# Changing a minibinder against RsfS

The target is ribosomal silencing factor RsfS from Coriobacteriales.

Target sequence: MPATPLELARIAATAADERKASDIVLLDLSSVSDVCDYFLVCSASSKPQVDAVVDHIEEKLQANCHAKPLSVEGKAAGSWVLLDFGPLVVHVFKPETRDFYRLERLWGDAPRLTLGLEGEAAGGDSAGLGATGE

Starting binder sequence: RSRWEEIREYIIRELVASGIAKDEDEAEELYEEYNGAGLVTMVLYYEENGEDFTVEELFYEHMEIEEELQQ

In silico complex, binder last:
Amino acid sequence: MPATPLELARIAATAADERKASDIVLLDLSSVSDVCDYFLVCSASSKPQVDAVVDHIEEKLQANCHAKPLSVEGKAAGSWVLLDFGPLVVHVFKPETRDFYRLERLWGDAPRLTLGLEGEAAGGDSAGLGATGE
Amino acid sequence: RSRWEEIREYIIRELVASGIAKDEDEAEELYEEYNGAGLVTMVLYYEENGEDFTVEELFYEHMEIEEELQQ
Repeated sequence: MPATPLELARIAATAADERKASDIVLLDLSSVSDVCDYFLVCSASSKPQVDAVVDHIEEKLQANCHAKPLSVEGKAAGSWVLLDFGPLVVHVFKPETRDFYRLERLWGDAPRLTLGLEGEAAGGDSAGLGATGE
Repeated sequence: RSRWEEIREYIIRELVASGIAKDEDEAEELYEEYNGAGLVTMVLYYEENGEDFTVEELFYEHMEIEEELQQ
């Protein structure tokens, strides 16, 4: 059964949470951009954790949806990794990089979806805060 | 195919055209080493908002940011 964009996004977000990504945000871009339906944005504290989050997301989407990324950007540096799955684009940041670029502010008009995950952002617009244990 | 791949190819060509890279092989190395995710994402943002930019300016801005964030 083909996965919907929302199913891809939910599975990717759960995979990120399983690897303890923090400040997980899902943005609905379908009303503000023609590029994709969703941005998934999250943080990981170190390059090894960024790699672990990225690898786990790819693994779960392959296993559950037979979905492979069309492209992967930024993996070598590991401060901002982009996974393009087509209707879903995943952004995994080290926190310092995320605080500087403030990606969700750039797309501030995109609605945020609530996922119910432990690592999900608290729904605040506090750029620059490293929420621990959320 | 994907918009992101189109933007990546555009960035590679512009790195060569601007002289930052001597050829596409070097441009791909620089792109991979210096915040490629940021470059494609910011190009998309500026294009959607009709903002003027050059890849050269974005590349140097991202290089400075990455160096500052590394310590």

All structures and effects on binding here are computed predictions, not measurements.

## 1. E66->K

Does E66->K, in the binder's fourth helix, do anything to predicted binding at all?

Result: Not really, it's about neutral. Binder E66 hydrogen-bonds to target S79, while lysine finds no lasting partner, so that bond seems to contribute little. The starting design remains the reference, the best design so far, on which each candidate is built.

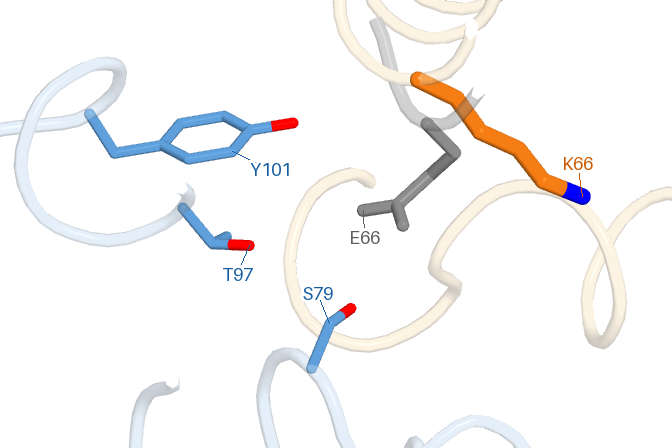
Binder E66->K near target S79, T97 and Y101, with the old side chain gray, the new one orange and target residues blue. Only one of the repeated predictions is pictured each time, with dashes for its possible hydrogen bonds; only those that persist from model to model count as bonds in the text.

## 2. G38->L

Is predicted binding gained or reduced with G38->L, in the binder's third helix?

Result: Reduced. Binder G38 only grazes target W80, and with leucine the binder cannot be placed reliably. There may be too little room for a large side chain, though no dependable contacts confirm this. G38 stays.

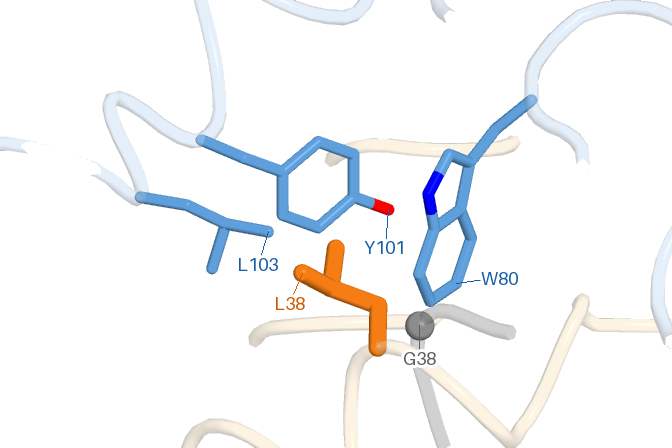
Binder G38->L, with target W80, Y101 and L103.

## 3. W4->F

Does W4->F, in the binder's first helix, leave predicted affinity where it was?

Result: No, predicted affinity increases. Binder W4 rests against target V35, F39, L82, D84 and V89, a mostly hydrophobic patch formed largely by strands. Phenylalanine keeps all these partners except F39, suggesting that the smaller ring fits more comfortably. This candidate becomes the reference.

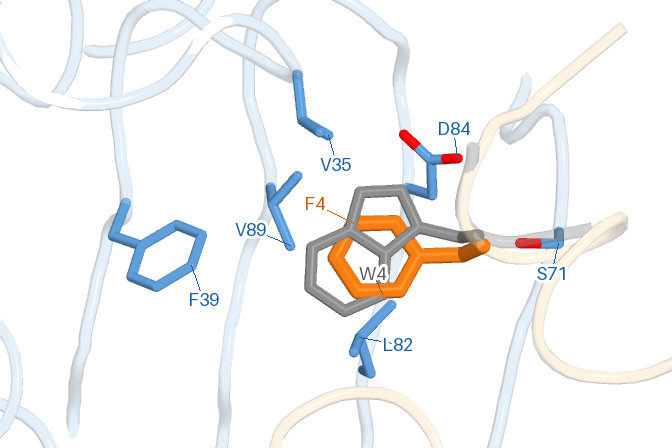
Binder W4->F among target V35, F39, L82, D84 and V89.

## 4. T41->M

Is T41->M, in the binder's third helix, predicted to undermine what the reference does well?

Result: Yes, it undermines modelled binding. Binder T41 touches target W80, L103 and W107, and methionine also reaches F39, L82 and H91. Other contacts appear elsewhere, but binder M42 and E48 stop resting against target L106 and S33, respectively. The longer side chain may crowd the site and displace its neighbors. T41 stays.

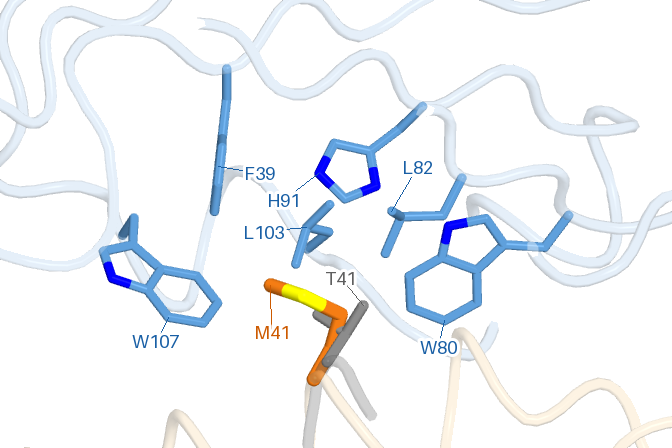
Binder T41->M, with target F39, W80, L82, H91, L103 and W107.

## 5. T41->Q

Does the binder gain or lose predicted affinity with T41->Q at the same position?

Result: It loses a great deal of predicted affinity. Threonine's contacts with target W80, L103 and W107 give way to a complex too uncertain to interpret. Like methionine, glutamine may be too long, with the added cost of burying a polar amide among hydrophobic groups. T41 is kept.

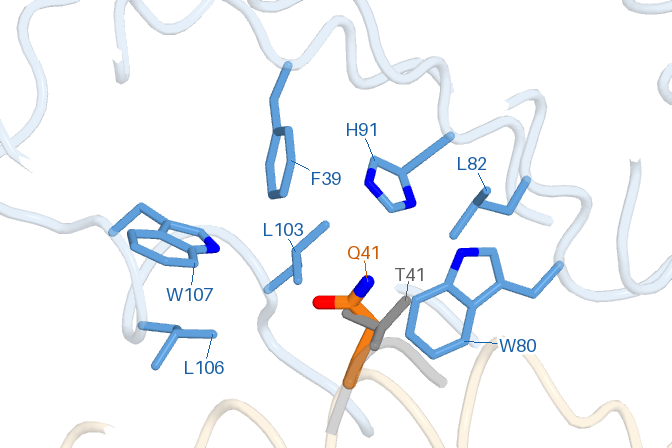
Binder T41->Q near target W80, L103 and W107.

## 6. E66->I

Does E66->I, in the binder's fourth helix, have any effect on modelled binding?

Result: Not really. The hydrogen bond to target S79 disappears and isoleucine makes no persistent contact, although binder L69 now meets target F100. With both lysine and isoleucine tolerated, this position appears undemanding. The reference keeps E66.

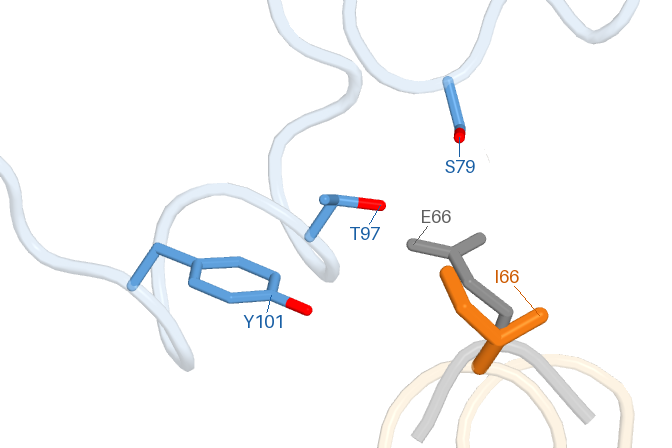
Binder E66->I, with target S79, T97 and Y101.

## 7. A37->E

Is computed binding gained or reduced with A37->E, in the binder's third helix?

Result: Reduced, and sharply. Binder A37 lies against target E73 and W80, whereas the glutamate candidate has no trustworthy bound arrangement. A plausible cause is a larger, negatively charged group forced beside the target's acidic E73. A37 stays.

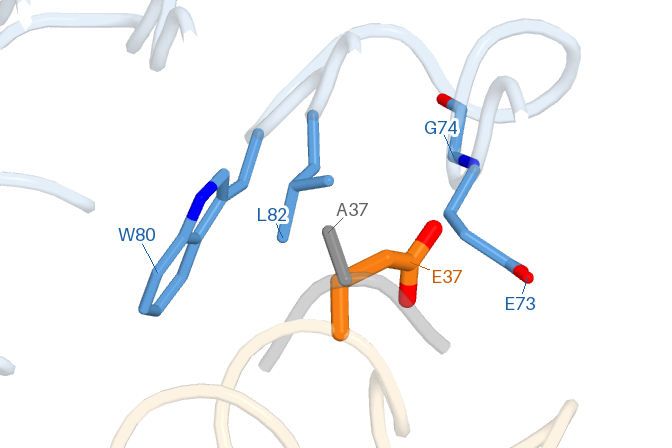
Binder A37->E beside target E73, G74, W80 and L82.

## 8. F4->L

Does F4->L, in the first helix, leave the binder's predicted affinity intact?

Result: Yes, predicted affinity is essentially intact. Leucine retains target L82, D84 and V89 but misses V35, and binder S2 slips away from target L70. An aliphatic side chain apparently covers this patch about as well as the phenyl ring. With no clear gain, the reference keeps F4.

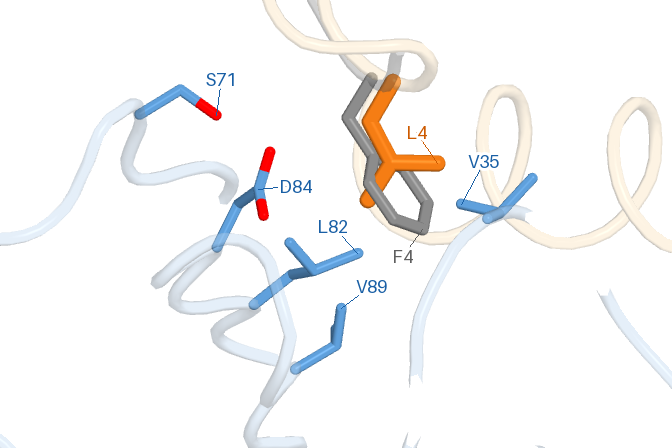
Binder F4->L among target V35, L82, D84 and V89.

## 9. A37->L

Does A37->L, in the binder's third helix, undermine the reference's predicted hold on the target?

Result: Yes, it does. Leucine keeps alanine's contact with target E73 but trades W80 for L82. Binder S2, F4 and Y31 also lose their packing against target L70, D84 and E73, respectively. Together with the glutamate result, this suggests a space suited to a small side chain. A37 is retained.

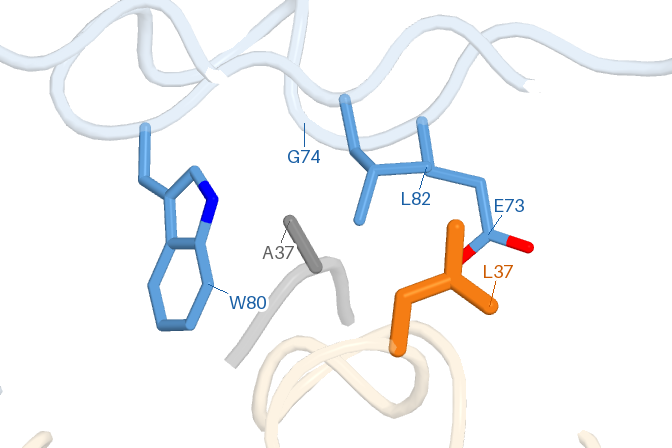
Binder A37->L, with target E73, W80 and L82.

## 10. F4->Q

Is the candidate with F4->Q, in the binder's first helix, expected to gain or lose affinity?

Result: It is expected to lose affinity. Of phenylalanine's target partners V35, L82, D84 and V89, glutamine keeps only D84. Since leucine is tolerated here, the loss probably reflects missing hydrophobic contact more than a missing ring. F4 stays.

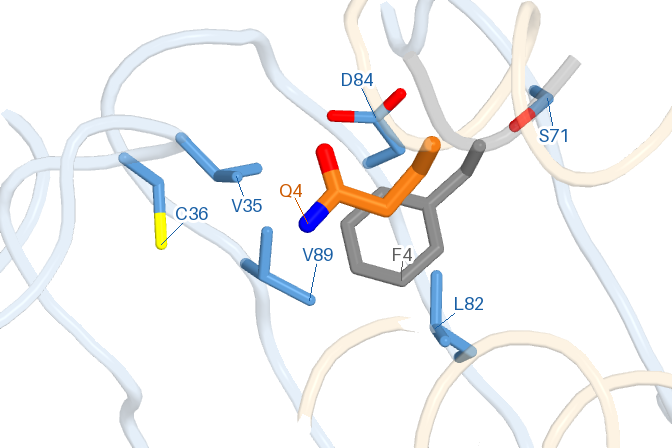
Binder F4->Q near target V35, L82, D84 and V89.

## 11. Y45->M

Does Y45->M, in the binder's third helix, do anything to predicted binding?

Result: Yes, it weakens predicted binding. Both side chains lie against target L106 and W107, so the contacts alone don't explain the drop. A flat, rigid ring may cover this surface better than flexible methionine. Y45 stays.

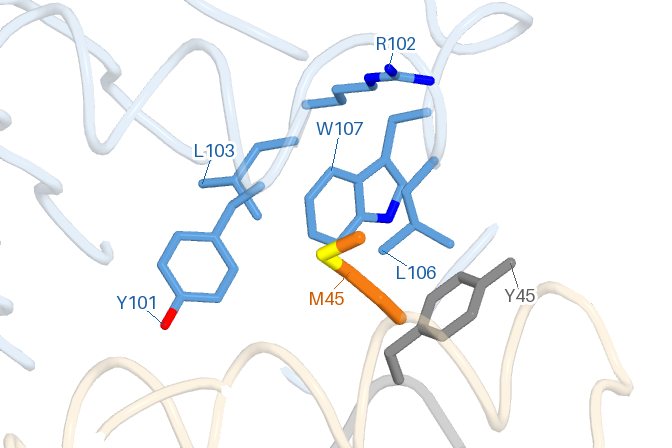
Binder Y45->M, with target L103, L106 and W107.

## 12. R3->A

Is modelled binding gained or reduced with R3->A, in the binder's first helix?

Result: Neither; it's about unchanged. Alanine touches target V35 as arginine does, so the long charged side chain seems dispensable. Binder E68 and L69 pick up target F100, while binder T41 loses target L103 and binder E48 loses a hydrogen bond to target W107. The reference keeps R3.

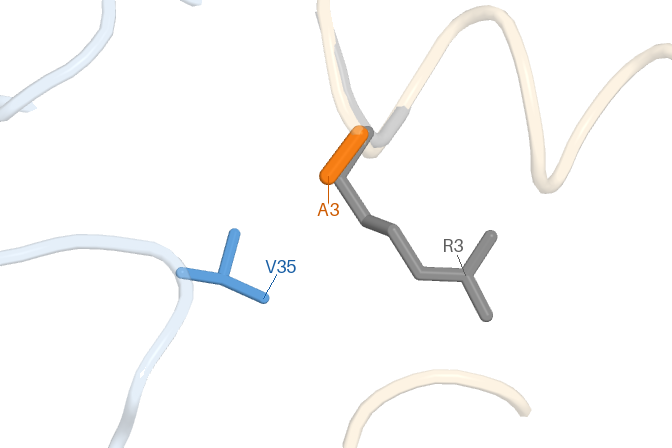
Binder R3->A beside target V35.

## 13. M42->Y

Does M42->Y, in the third helix, leave the binder's computed affinity as it is?

Result: No, computed affinity rises. Tyrosine preserves methionine's contact with target L106 and adds a hydrogen bond to the backbone of target Y101. That bond may explain the gain, though the surroundings also shift: binder N35 meets target Y101, binder H62 loses its hydrogen bond to that residue, and binder T41 exchanges target L103 for H91. This candidate, carrying F4 and Y42, becomes the reference.

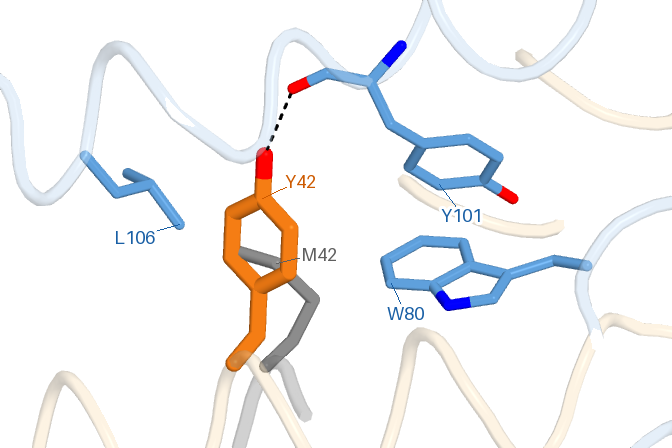
Binder M42->Y, with target W80, Y101 and L106.

## 14. I65->T

Is I65->T, in the binder's fourth helix, expected to undermine what the reference achieves?

Result: Yes, it undermines predicted binding. Threonine touches target F100 and Y101 just as isoleucine does. Being smaller and more polar, it probably covers these aromatic rings less well, although the unchanged partners leave the cause open. I65 stays.

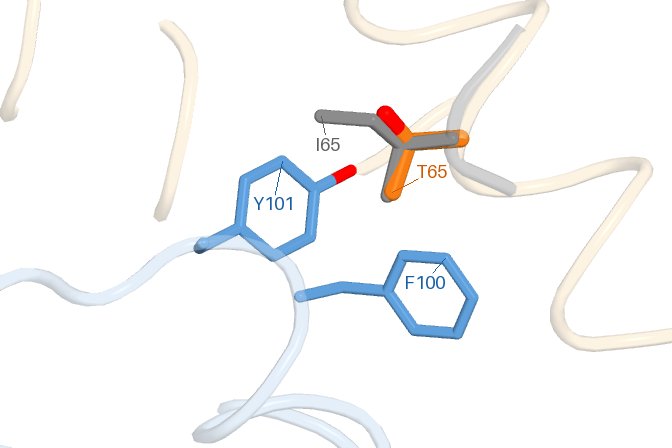
Binder I65->T beside target F100 and Y101.

## 15. Y45->M alongside Y42

With Y42 now a helical turn away, does the binder gain or lose predicted affinity from Y45->M?

Result: It loses predicted affinity again. Methionine still reaches target L106 and W107, while binder E48 loses its hydrogen bond to the backbone of target D34. A drop in both backgrounds supports a preference for tyrosine here. Y45 is kept.

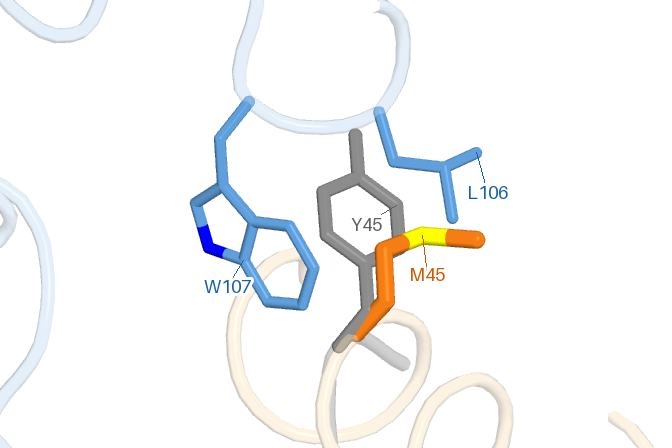
Binder Y45->M near target L106 and W107.

## 16. H62->F

Does H62->F, in the binder's fourth helix, make any difference to predicted binding?

Result: Yes, it greatly strengthens predicted binding. Both rings sit against target Y101, so no new partner accounts for the gain. The likely advantage is chemical, as a nonpolar phenyl ring is easier to bury against tyrosine than polar histidine is. The new reference carries F4, Y42 and F62.

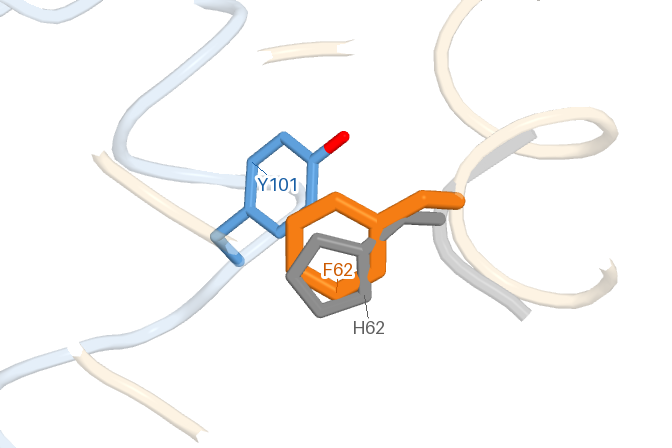
Binder H62->F beside target Y101.

## 17. F62->E

Is computed binding gained or reduced with F62->E at that same binder position?

Result: Greatly reduced. Glutamate still touches target Y101 and even hydrogen-bonds to it. Among other shifts, binder Y42 gains packing against target W80 and Y101 but loses its bond to the Y101 backbone. A charged group's hydrogen bond seems a poor substitute for a hydrophobic ring here. F62 stays.

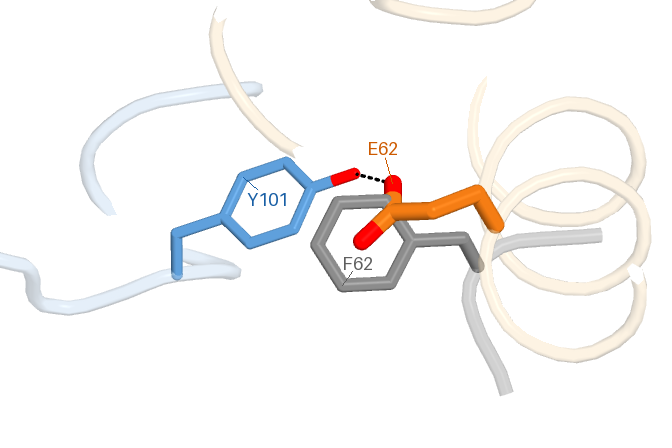
Binder F62->E, with target Y101.

## 18. G36->L

Does G36->L, at the start of the binder's third helix, leave predicted affinity intact?

Result: No, predicted affinity drops steeply. Glycine just brushes target E73, and leucine finds no stable partner. Contacts with target W80 and W107 appear elsewhere, but binder S2 and E5 leave target L70 and S71, and binder Y31 loses its hydrogen bond to target E73. The added bulk may alter how the binder sits. G36 is retained.

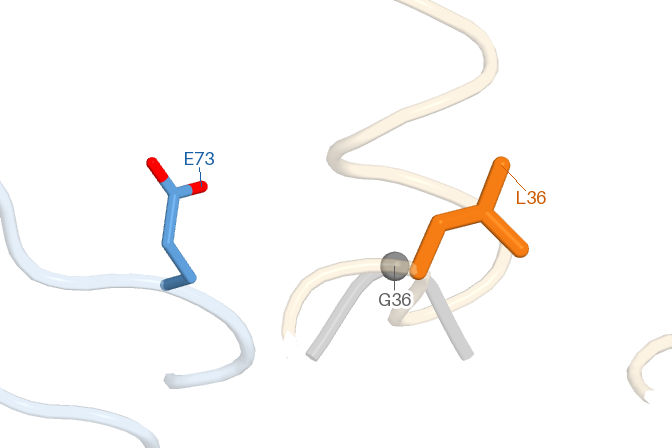
Binder G36->L near target E73.

## 19. Y31->K

Does Y31->K, in the binder's second helix, undermine the reference's modelled binding?

Result: Yes, it undermines it. Binder Y31 both leans on target E73 and hydrogen-bonds to it, whereas lysine forms a salt bridge. Binder E32 also escapes its like-charge encounter with target E73, and binder F4 and V40 gain contacts. The charges look more favorable, yet apparently do not make up for the ring and its hydroxyl. Y31 stays.

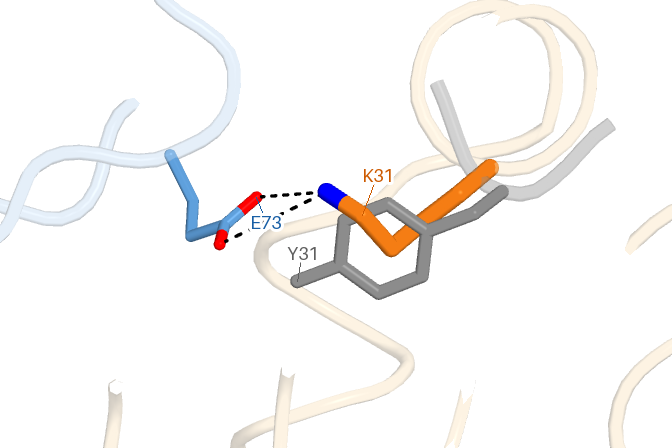
Binder Y31->K beside target E73.

## What RsfS wants from a binder

The best design overall is candidate 16, which combines W4->F, M42->Y and H62->F. It is predicted to bind far better than the starting design, and its interface is modelled with confidence.

Final binder sequence: RSRFEEIREYIIRELVASGIAKDEDEAEELYEEYNGAGLVTYVLYYEENGEDFTVEELFYEFMEIEEELQQ

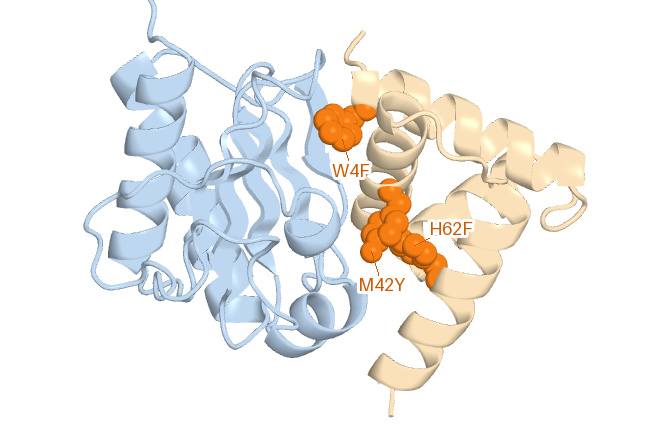
The final complex, with the target pale blue, the binder pale orange and the side chains that differ from the start as orange spheres.

The predictions favor hydrophobic side chains against the target's helical F100, Y101 and L106. On the binder's fourth helix, that means phenylalanine at 62 and isoleucine at 65. On its third, it means tyrosine at 42, which bonds to the target's Y101 backbone, and at 45, which covers target L106 and W107. At the target's strand patch around L82 and V89, binder position 4 does best with phenylalanine or leucine, while target E73 is better served by tyrosine than lysine at binder position 31.

The predictions also favor keeping binder G36, A37, G38 and T41 small, since every larger replacement tried fares worse. They disfavor polar replacements at binder positions 4, 62 and 65, even when a hydrogen bond is gained, and are largely indifferent to the changes tried at 3 and 66.